Interviewer: The target is a MerR family transcriptional regulator from an unclassified Pelosinus, possibly just one domain of it, and the binder is a 94-residue minibinder.

Target: MIPTIGRLASKFNLSRSTLRYYDSIGVLSPIKRGKGNYRIYSEEDCKRLEQIANYRQIGLSLQEIKEILDNKICIAALSLKTN

Starting design: MSIKERFLKFIKKLFGNPLILKKFAKLAEDPEELKKLEEALKEFEEIAKIKDKKERNSKLAQAFARTIVESFPDDKEVKKAAKEAIKEFLRKNQ

A model of the two together, with the target as the first chain:
Amino acid sequence: MIPTIGRLASKFNLSRSTLRYYDSIGVLSPIKRGKGNYRIYSEEDCKRLEQIANYRQIGLSLQEIKEILDNKICIAALSLKTN
Amino acid sequence: MSIKERFLKFIKKLFGNPLILKKFAKLAEDPEELKKLEEALKEFEEIAKIKDKKERNSKLAQAFARTIVESFPDDKEVKKAAKEAIKEFLRKNQ
Repeated sequence: MIPTIGRLASKFNLSRSTLRYYDSIGVLSPIKRGKGNYRIYSEEDCKRLEQIANYRQIGLSLQEIKEILDNKICIAALSLKTN
Repeated sequence: MSIKERFLKFIKKLFGNPLILKKFAKLAEDPEELKKLEEALKEFEEIAKIKDKKERNSKLAQAFARTIVESFPDDKEVKKAAKEAIKEFLRKNQ
């Protein structure tokens, strides 16, 4: 089953605008676009969103979550310092 | 060793934090909650068998986050401590 942005948002109690934002910052991007340019998410994308949701409930920021899921963990350790 | 002791030992070794340990110890006094912690321990033990270190550590952190959220859905202090424990665990084991 290929969930649309609306069905995926509903499953995780998120808004469509939240998922568009996740796409724009690269924390969760759809696997492809369908005819009419709508977003198509895979089963792997659903699993990643579940991971994002759990980490968000723990209190991690979206940037920290992206770094963890993309295996850039050293940036999270440096988050206490200014740029 | 009891289920409670095995669970707390596992958490202490990987995600050691005094607040987290105290909260799980208190939670484990409820037999229904202890049964849920036993299931989480089984999951942790299976993940620990994974040979690939990167996959194993990623799955351990994810399972820990889920366990915290399920065990303490409304406890902001425990969640904050868990956040720091996850970051430290992943930093040390990259």

How does the binder sit?

Designer: The structures and the effects on binding are all computational calls, and none is a measurement. The binder uses its fourth and fifth helices. On helix 4, Q62 hydrogen-bonds to target Q51, A65 rests on target Y55, and I68 and V69 meet target I58. On helix 5, I86 touches target Y55, K83 lies along target I58, G59 and L60, K87 forms a salt bridge with target E64, and L90 reaches target I68 and I73.

Interviewer: Is the first edit, A61W, bad news for binding?

Designer: Yes, the prediction is bad news. Binder A61, on helix 4, only grazes target Y55. With tryptophan there is no reliable pose, perhaps because the large ring has too little room.

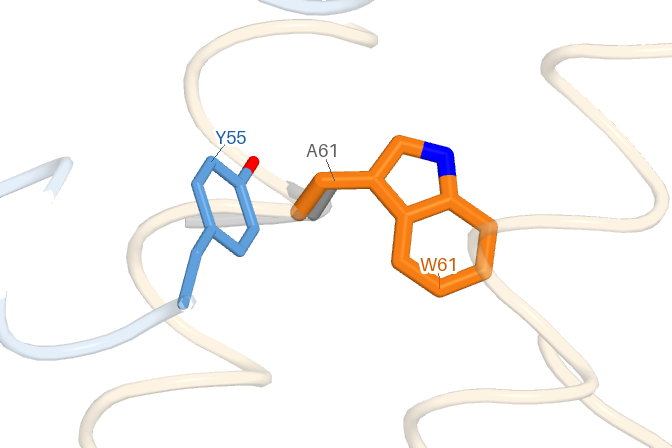
A61W, laid onto the earlier pose beside target Y55, with the old side chain gray, the new one orange and target residues blue. The close-ups each come from a single predicted structure, whose polar contacts are dashed; the discussion ignores those that don't recur across predictions.

Interviewer: Will K79E let the binder engage the target more strongly?

Designer: No, about as strongly, by the prediction. Glutamate keeps the lysine's contact with target I58 and adds a hydrogen bond to target Q57, while binder K83 loses touch with that isoleucine. Gain and loss may cancel, and the incumbent stays.

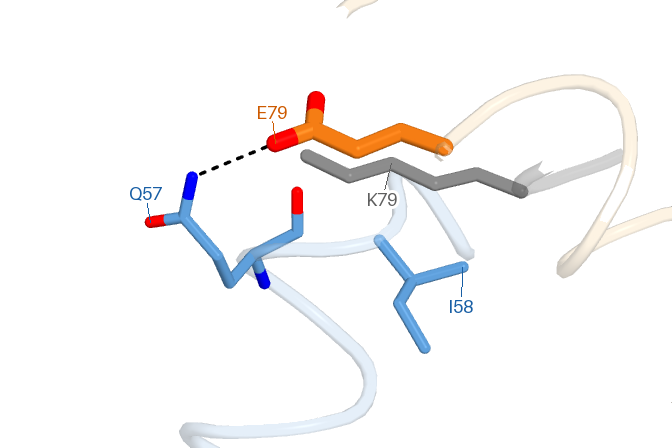
K79E with target Q57 and I58.

Interviewer: Would I86W help or hurt the interaction?

Designer: It is predicted to hurt badly. The isoleucine sits against target Y55, and its replacement leaves no trustworthy pose. Tryptophan is probably too bulky to fit between helix 5 and the target.

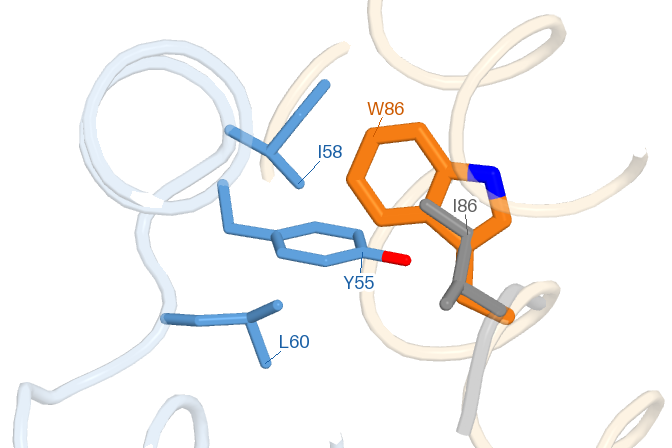
I86W, laid onto the earlier pose, with target Y55, I58 and L60.

Interviewer: Rate L90I as positive, negative or null for affinity.

Designer: Null is the expectation, so it isn't kept. Leucine touches target I68 and I73, whereas isoleucine finds no steady partner, and binder K79 and K83 lose target I58. The contacts don't explain why this costs so little.

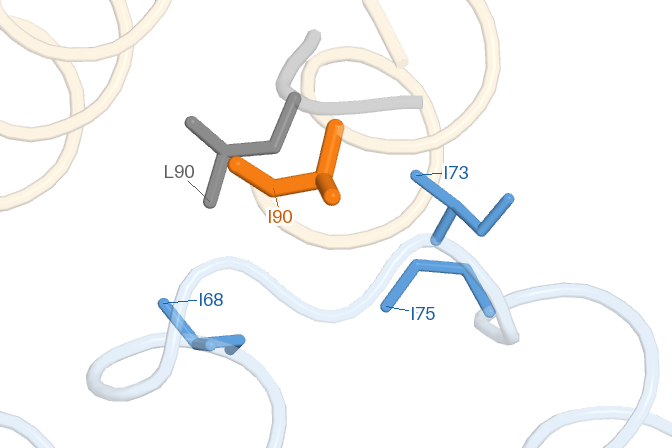
L90I with target I68, I73 and I75.

Interviewer: How does K87R/L90P/Q94Y affect the favourability of binding?

Designer: It goes down in the prediction, and the pose becomes uncertain. The edits replace the lysine paired with target E64, the leucine against target I68 and I73, and the terminal glutamine. Proline could disrupt helix 5, but this step can't separate the edits.

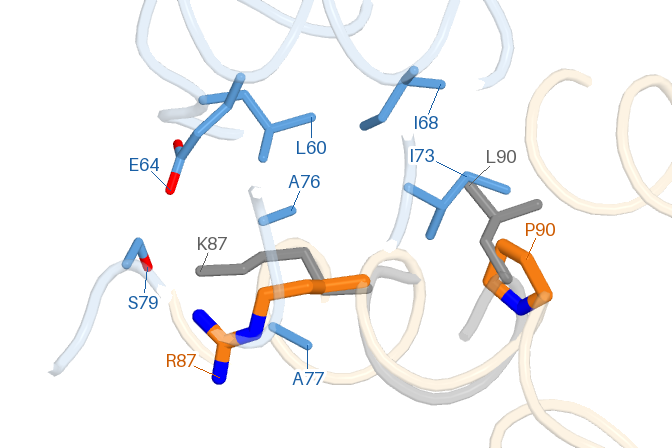
K87R/L90P, laid onto the earlier pose, with target L60, E64, I68 and I73.

Interviewer: Is I86A bad news?

Designer: Yes, very bad news for predicted binding. Alanine removes most of the side chain that meets target Y55, and no dependable pose emerges. Taken with the tryptophan, this suggests the site needs filling, within a size limit.

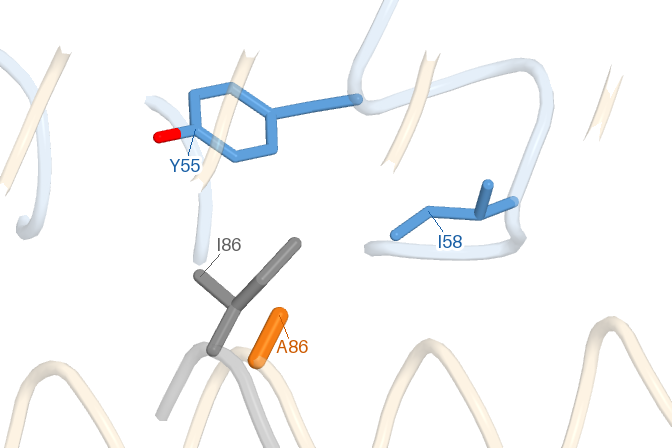
I86A with target Y55 and I58.

Interviewer: Will Q62N make the binder engage more strongly?

Designer: Yes, more strongly in the model. Like glutamine, asparagine lies against target Q51 and Y55, but it hydrogen-bonds to the backbone of Q51 and also to target N54. Binder A65 gains contact with N54 too. The shorter amide seems better placed for this polar patch, and the variant becomes the incumbent.

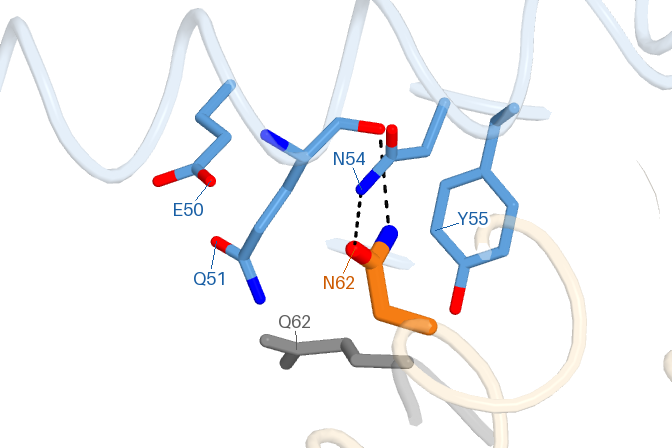
Q62N with target E50, Q51, N54 and Y55.

Interviewer: Would I86V help or hurt?

Designer: It is expected to help. The side chain's contact shifts from target Y55 to target I58, which binder A82 now touches as well. Valine may let helix 5 settle closer while still filling space that alanine leaves empty. The incumbent now carries Q62N/I86V.

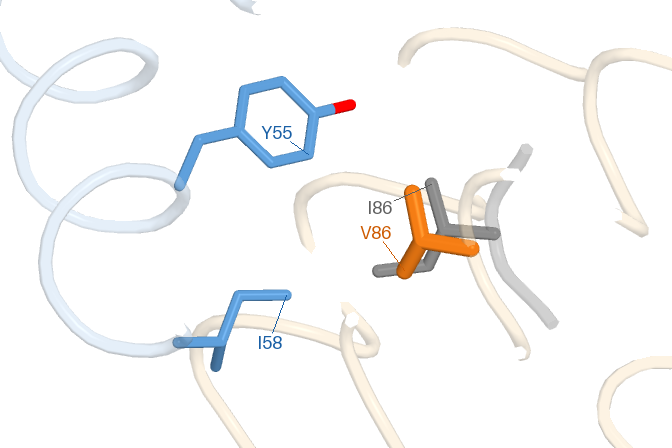
I86V with target Y55 and I58.

Interviewer: How would you rate N62D/K79Q/A82V for affinity?

Designer: Strongly negative, by the prediction, with no credible pose. Aspartate lacks the amide hydrogens that binder N62 can donate to the backbone of target Q51, and valine could crowd target I58, which binder K79 and A82 both touch. Either is plausible, but no edit is isolated.

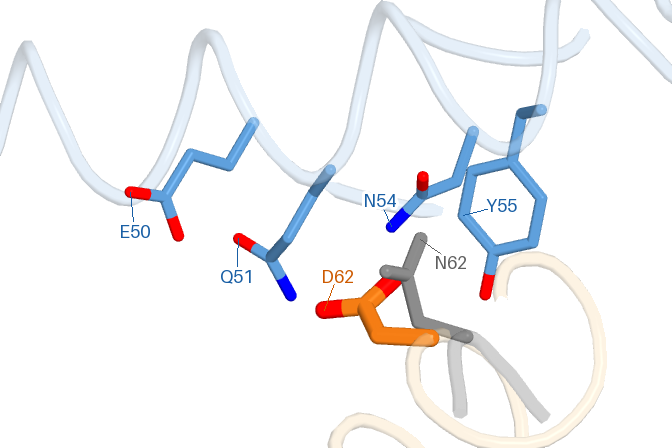
N62D, laid onto the earlier pose, with target E50, Q51, N54 and Y55.

Interviewer: What does K79N do to the favourability of binding?

Designer: The computed favourability falls. Asparagine still touches target I58 and adds a hydrogen bond to the backbone of target Q57, while binder K54 gains target N71, and binder R91 and Q94 gain target I75. These additions don't account for the decline, so more contacts need not mean a better design.

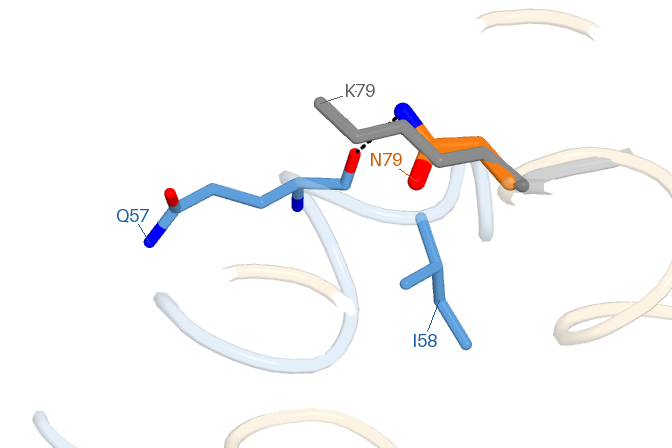
K79N with target Q57 and I58.

Interviewer: Is S58V bad news?

Designer: No, it is predicted to be neither good nor bad. The serine on helix 4 only brushes target Q51 and Y55. Valine reaches target I68, and its backbone hydrogen-bonds to target Y55. Binder A61 takes over from A65 against that tyrosine, and binder K79 loses target I58. It looks like an even trade, and the incumbent stays.

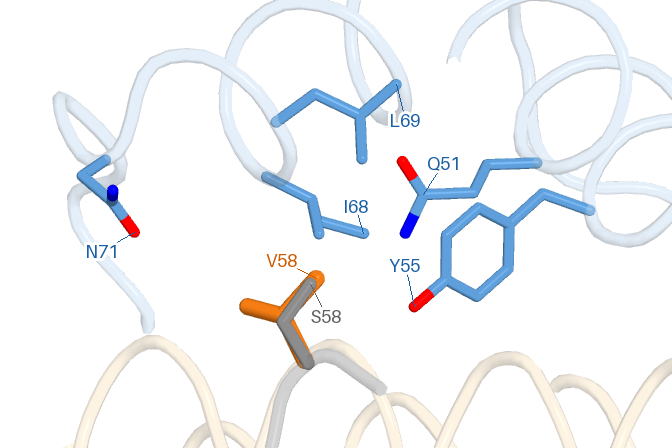
S58V with target Q51, Y55, I68, L69 and N71.

Interviewer: Will R66K give stronger engagement?

Designer: No, the modelled strength is about the same, so arginine stays. Both side chains lie against target N54 from helix 4, and both are long and positively charged, which may make them interchangeable here.

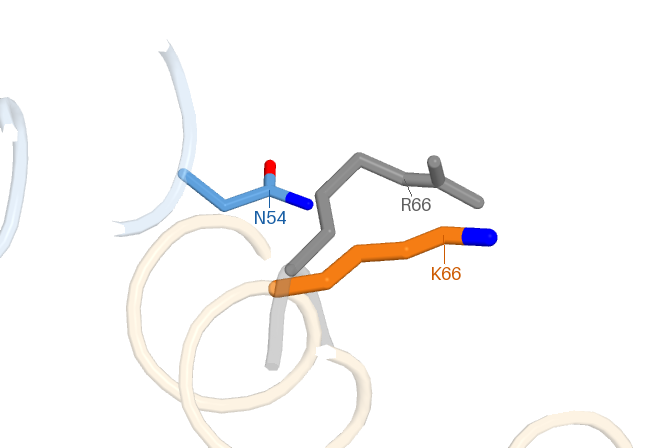
R66K with target N54.

Interviewer: Would K83F help or hurt?

Designer: It hurts a great deal in the prediction. Phenylalanine touches target I58, G59 and L60, just as lysine does. However, binder I68 and K79 lose target I58, and binder K87 loses target L60. A rigid ring may prop the surfaces apart where a flexible chain can lie along the target's loop.

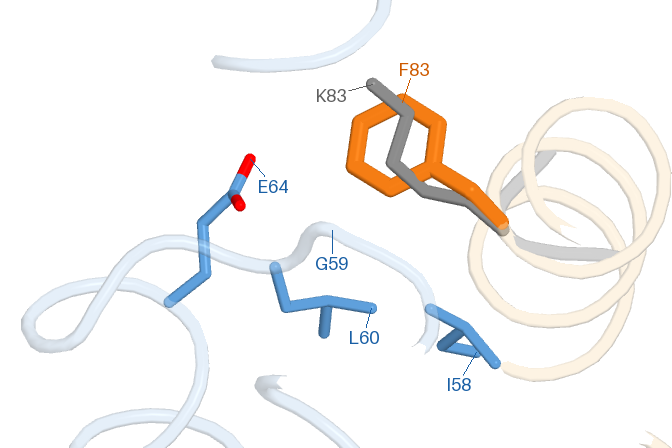
K83F with target I58, G59, L60 and E64.

Interviewer: Is R66N positive, negative or null for affinity?

Designer: Negative, as computed. Asparagine still touches target N54, so the contacts offer no explanation. Since lysine is tolerated, length, positive charge or a stronger preference for helices may matter here.

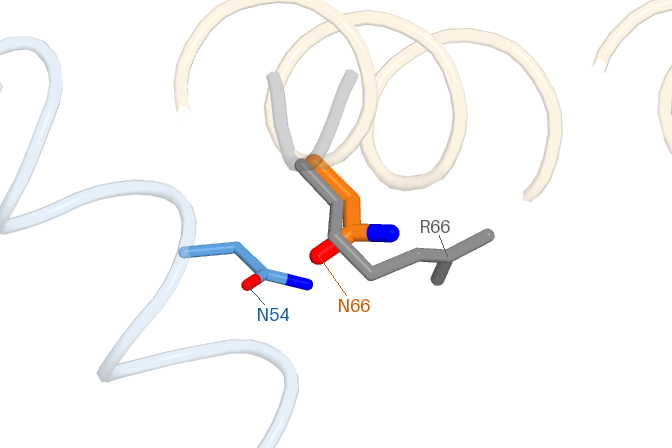
R66N with target N54.

Interviewer: How is the favourability of binding affected by A61G/V86A/R91E?

Designer: The predicted favourability drops sharply, and no pose is convincing. Glycine may loosen helix 4, alanine trims the valine against target I58, and glutamate reverses a charge beside target L78. Alanine at binder position 86 is a suspect, given I86A, but the others may contribute.

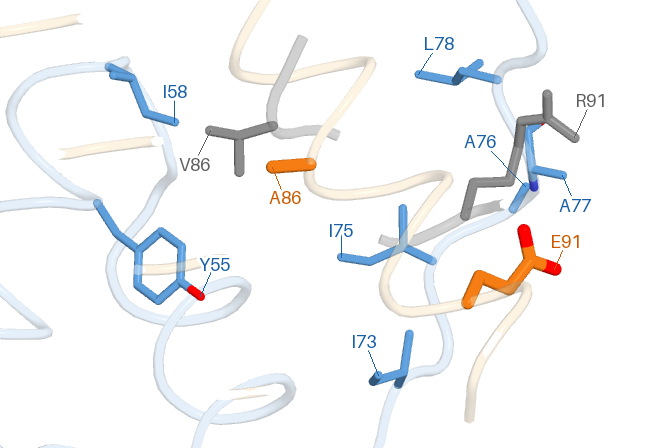
V86A/R91E with target Y55, I58, I73, I75 and L78.

Interviewer: Is S58V/A61S/E84N bad news?

Designer: No, the prediction is good news, and this becomes the incumbent. Binder S61 hydrogen-bonds to target Y55, which alanine only grazes, and so does the backbone of binder V58. Binder N62 loses its own backbone bond to that tyrosine but lies against target N54, and binder K54 gains target N71. Binder A65 and K79 let go of target Y55 and I58, respectively. Neither residue at binder position 84 has a steady target contact. Since S58V alone is neutral, the serine's hydroxyl is an appealing explanation, though it is never tested alone.

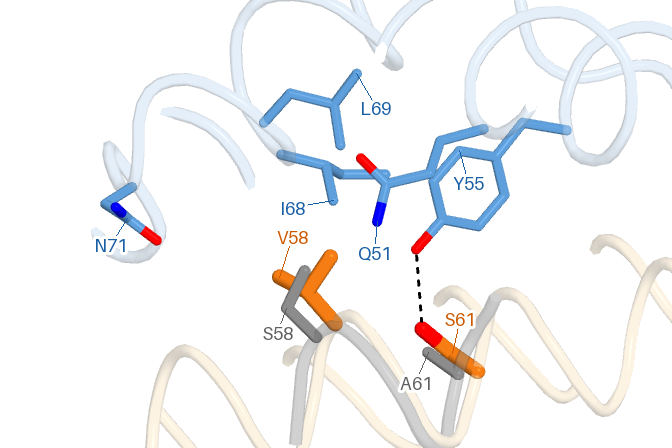
S58V/A61S with target Q51, Y55, I68, L69 and N71.

Interviewer: Will S61R/V69A/K83Y let the binder engage more strongly?

Designer: No, far less strongly by the prediction, and the pose can't be trusted. The edits remove the serine bonded to target Y55, shorten the valine against target Q57, and put a ring beside target G59 and L60. The ring recalls K83F, but the blame can't be divided.

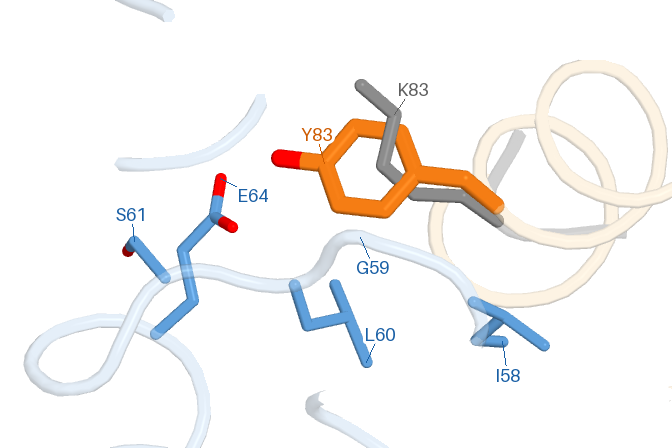
K83Y, laid onto the earlier pose, with target I58, G59, L60, S61 and E64.

Interviewer: Which design comes out best overall?

Designer: The one carrying S58V/A61S/Q62N/E84N/I86V. Its interface is modelled with confidence, and its predicted binding is far better than the starting design's.

Final design: MSIKERFLKFIKKLFGNPLILKKFAKLAEDPEELKKLEEALKEFEEIAKIKDKKERNVKLSNAFARTIVESFPDDKEVKKAAKNAVKEFLRKNQ

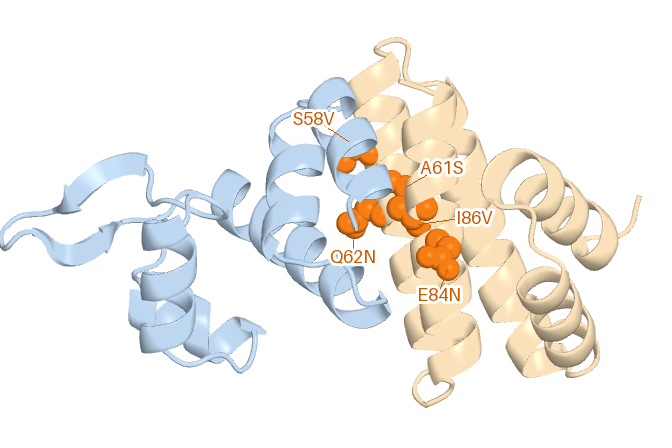
The final complex, with the target pale blue, the binder pale orange and the side chains that differ from the start as orange spheres.

Interviewer: What does this target want from a binder?

Designer: The predictions favor short polar side chains facing target Q51, N54 and Y55: asparagine at binder position 62 and, less certainly, serine at 61 alongside valine at 58. Binder position 66 does best with arginine or lysine.

Around target I58, they favor a snug hydrophobic surface from binder A65, I68, A82 and V86. At binder position 86, valine beats isoleucine, while alanine and tryptophan both fare very poorly. The best design also keeps flexible binder K83 along target G59 and L60, and binder K87 paired with target E64, though that salt bridge isn't tested alone. Binder position 90 tolerates isoleucine, and 79 tolerates glutamate.

The predictions argue against large rings at binder positions 61, 83 and 86, and against asparagine at 66 or 79.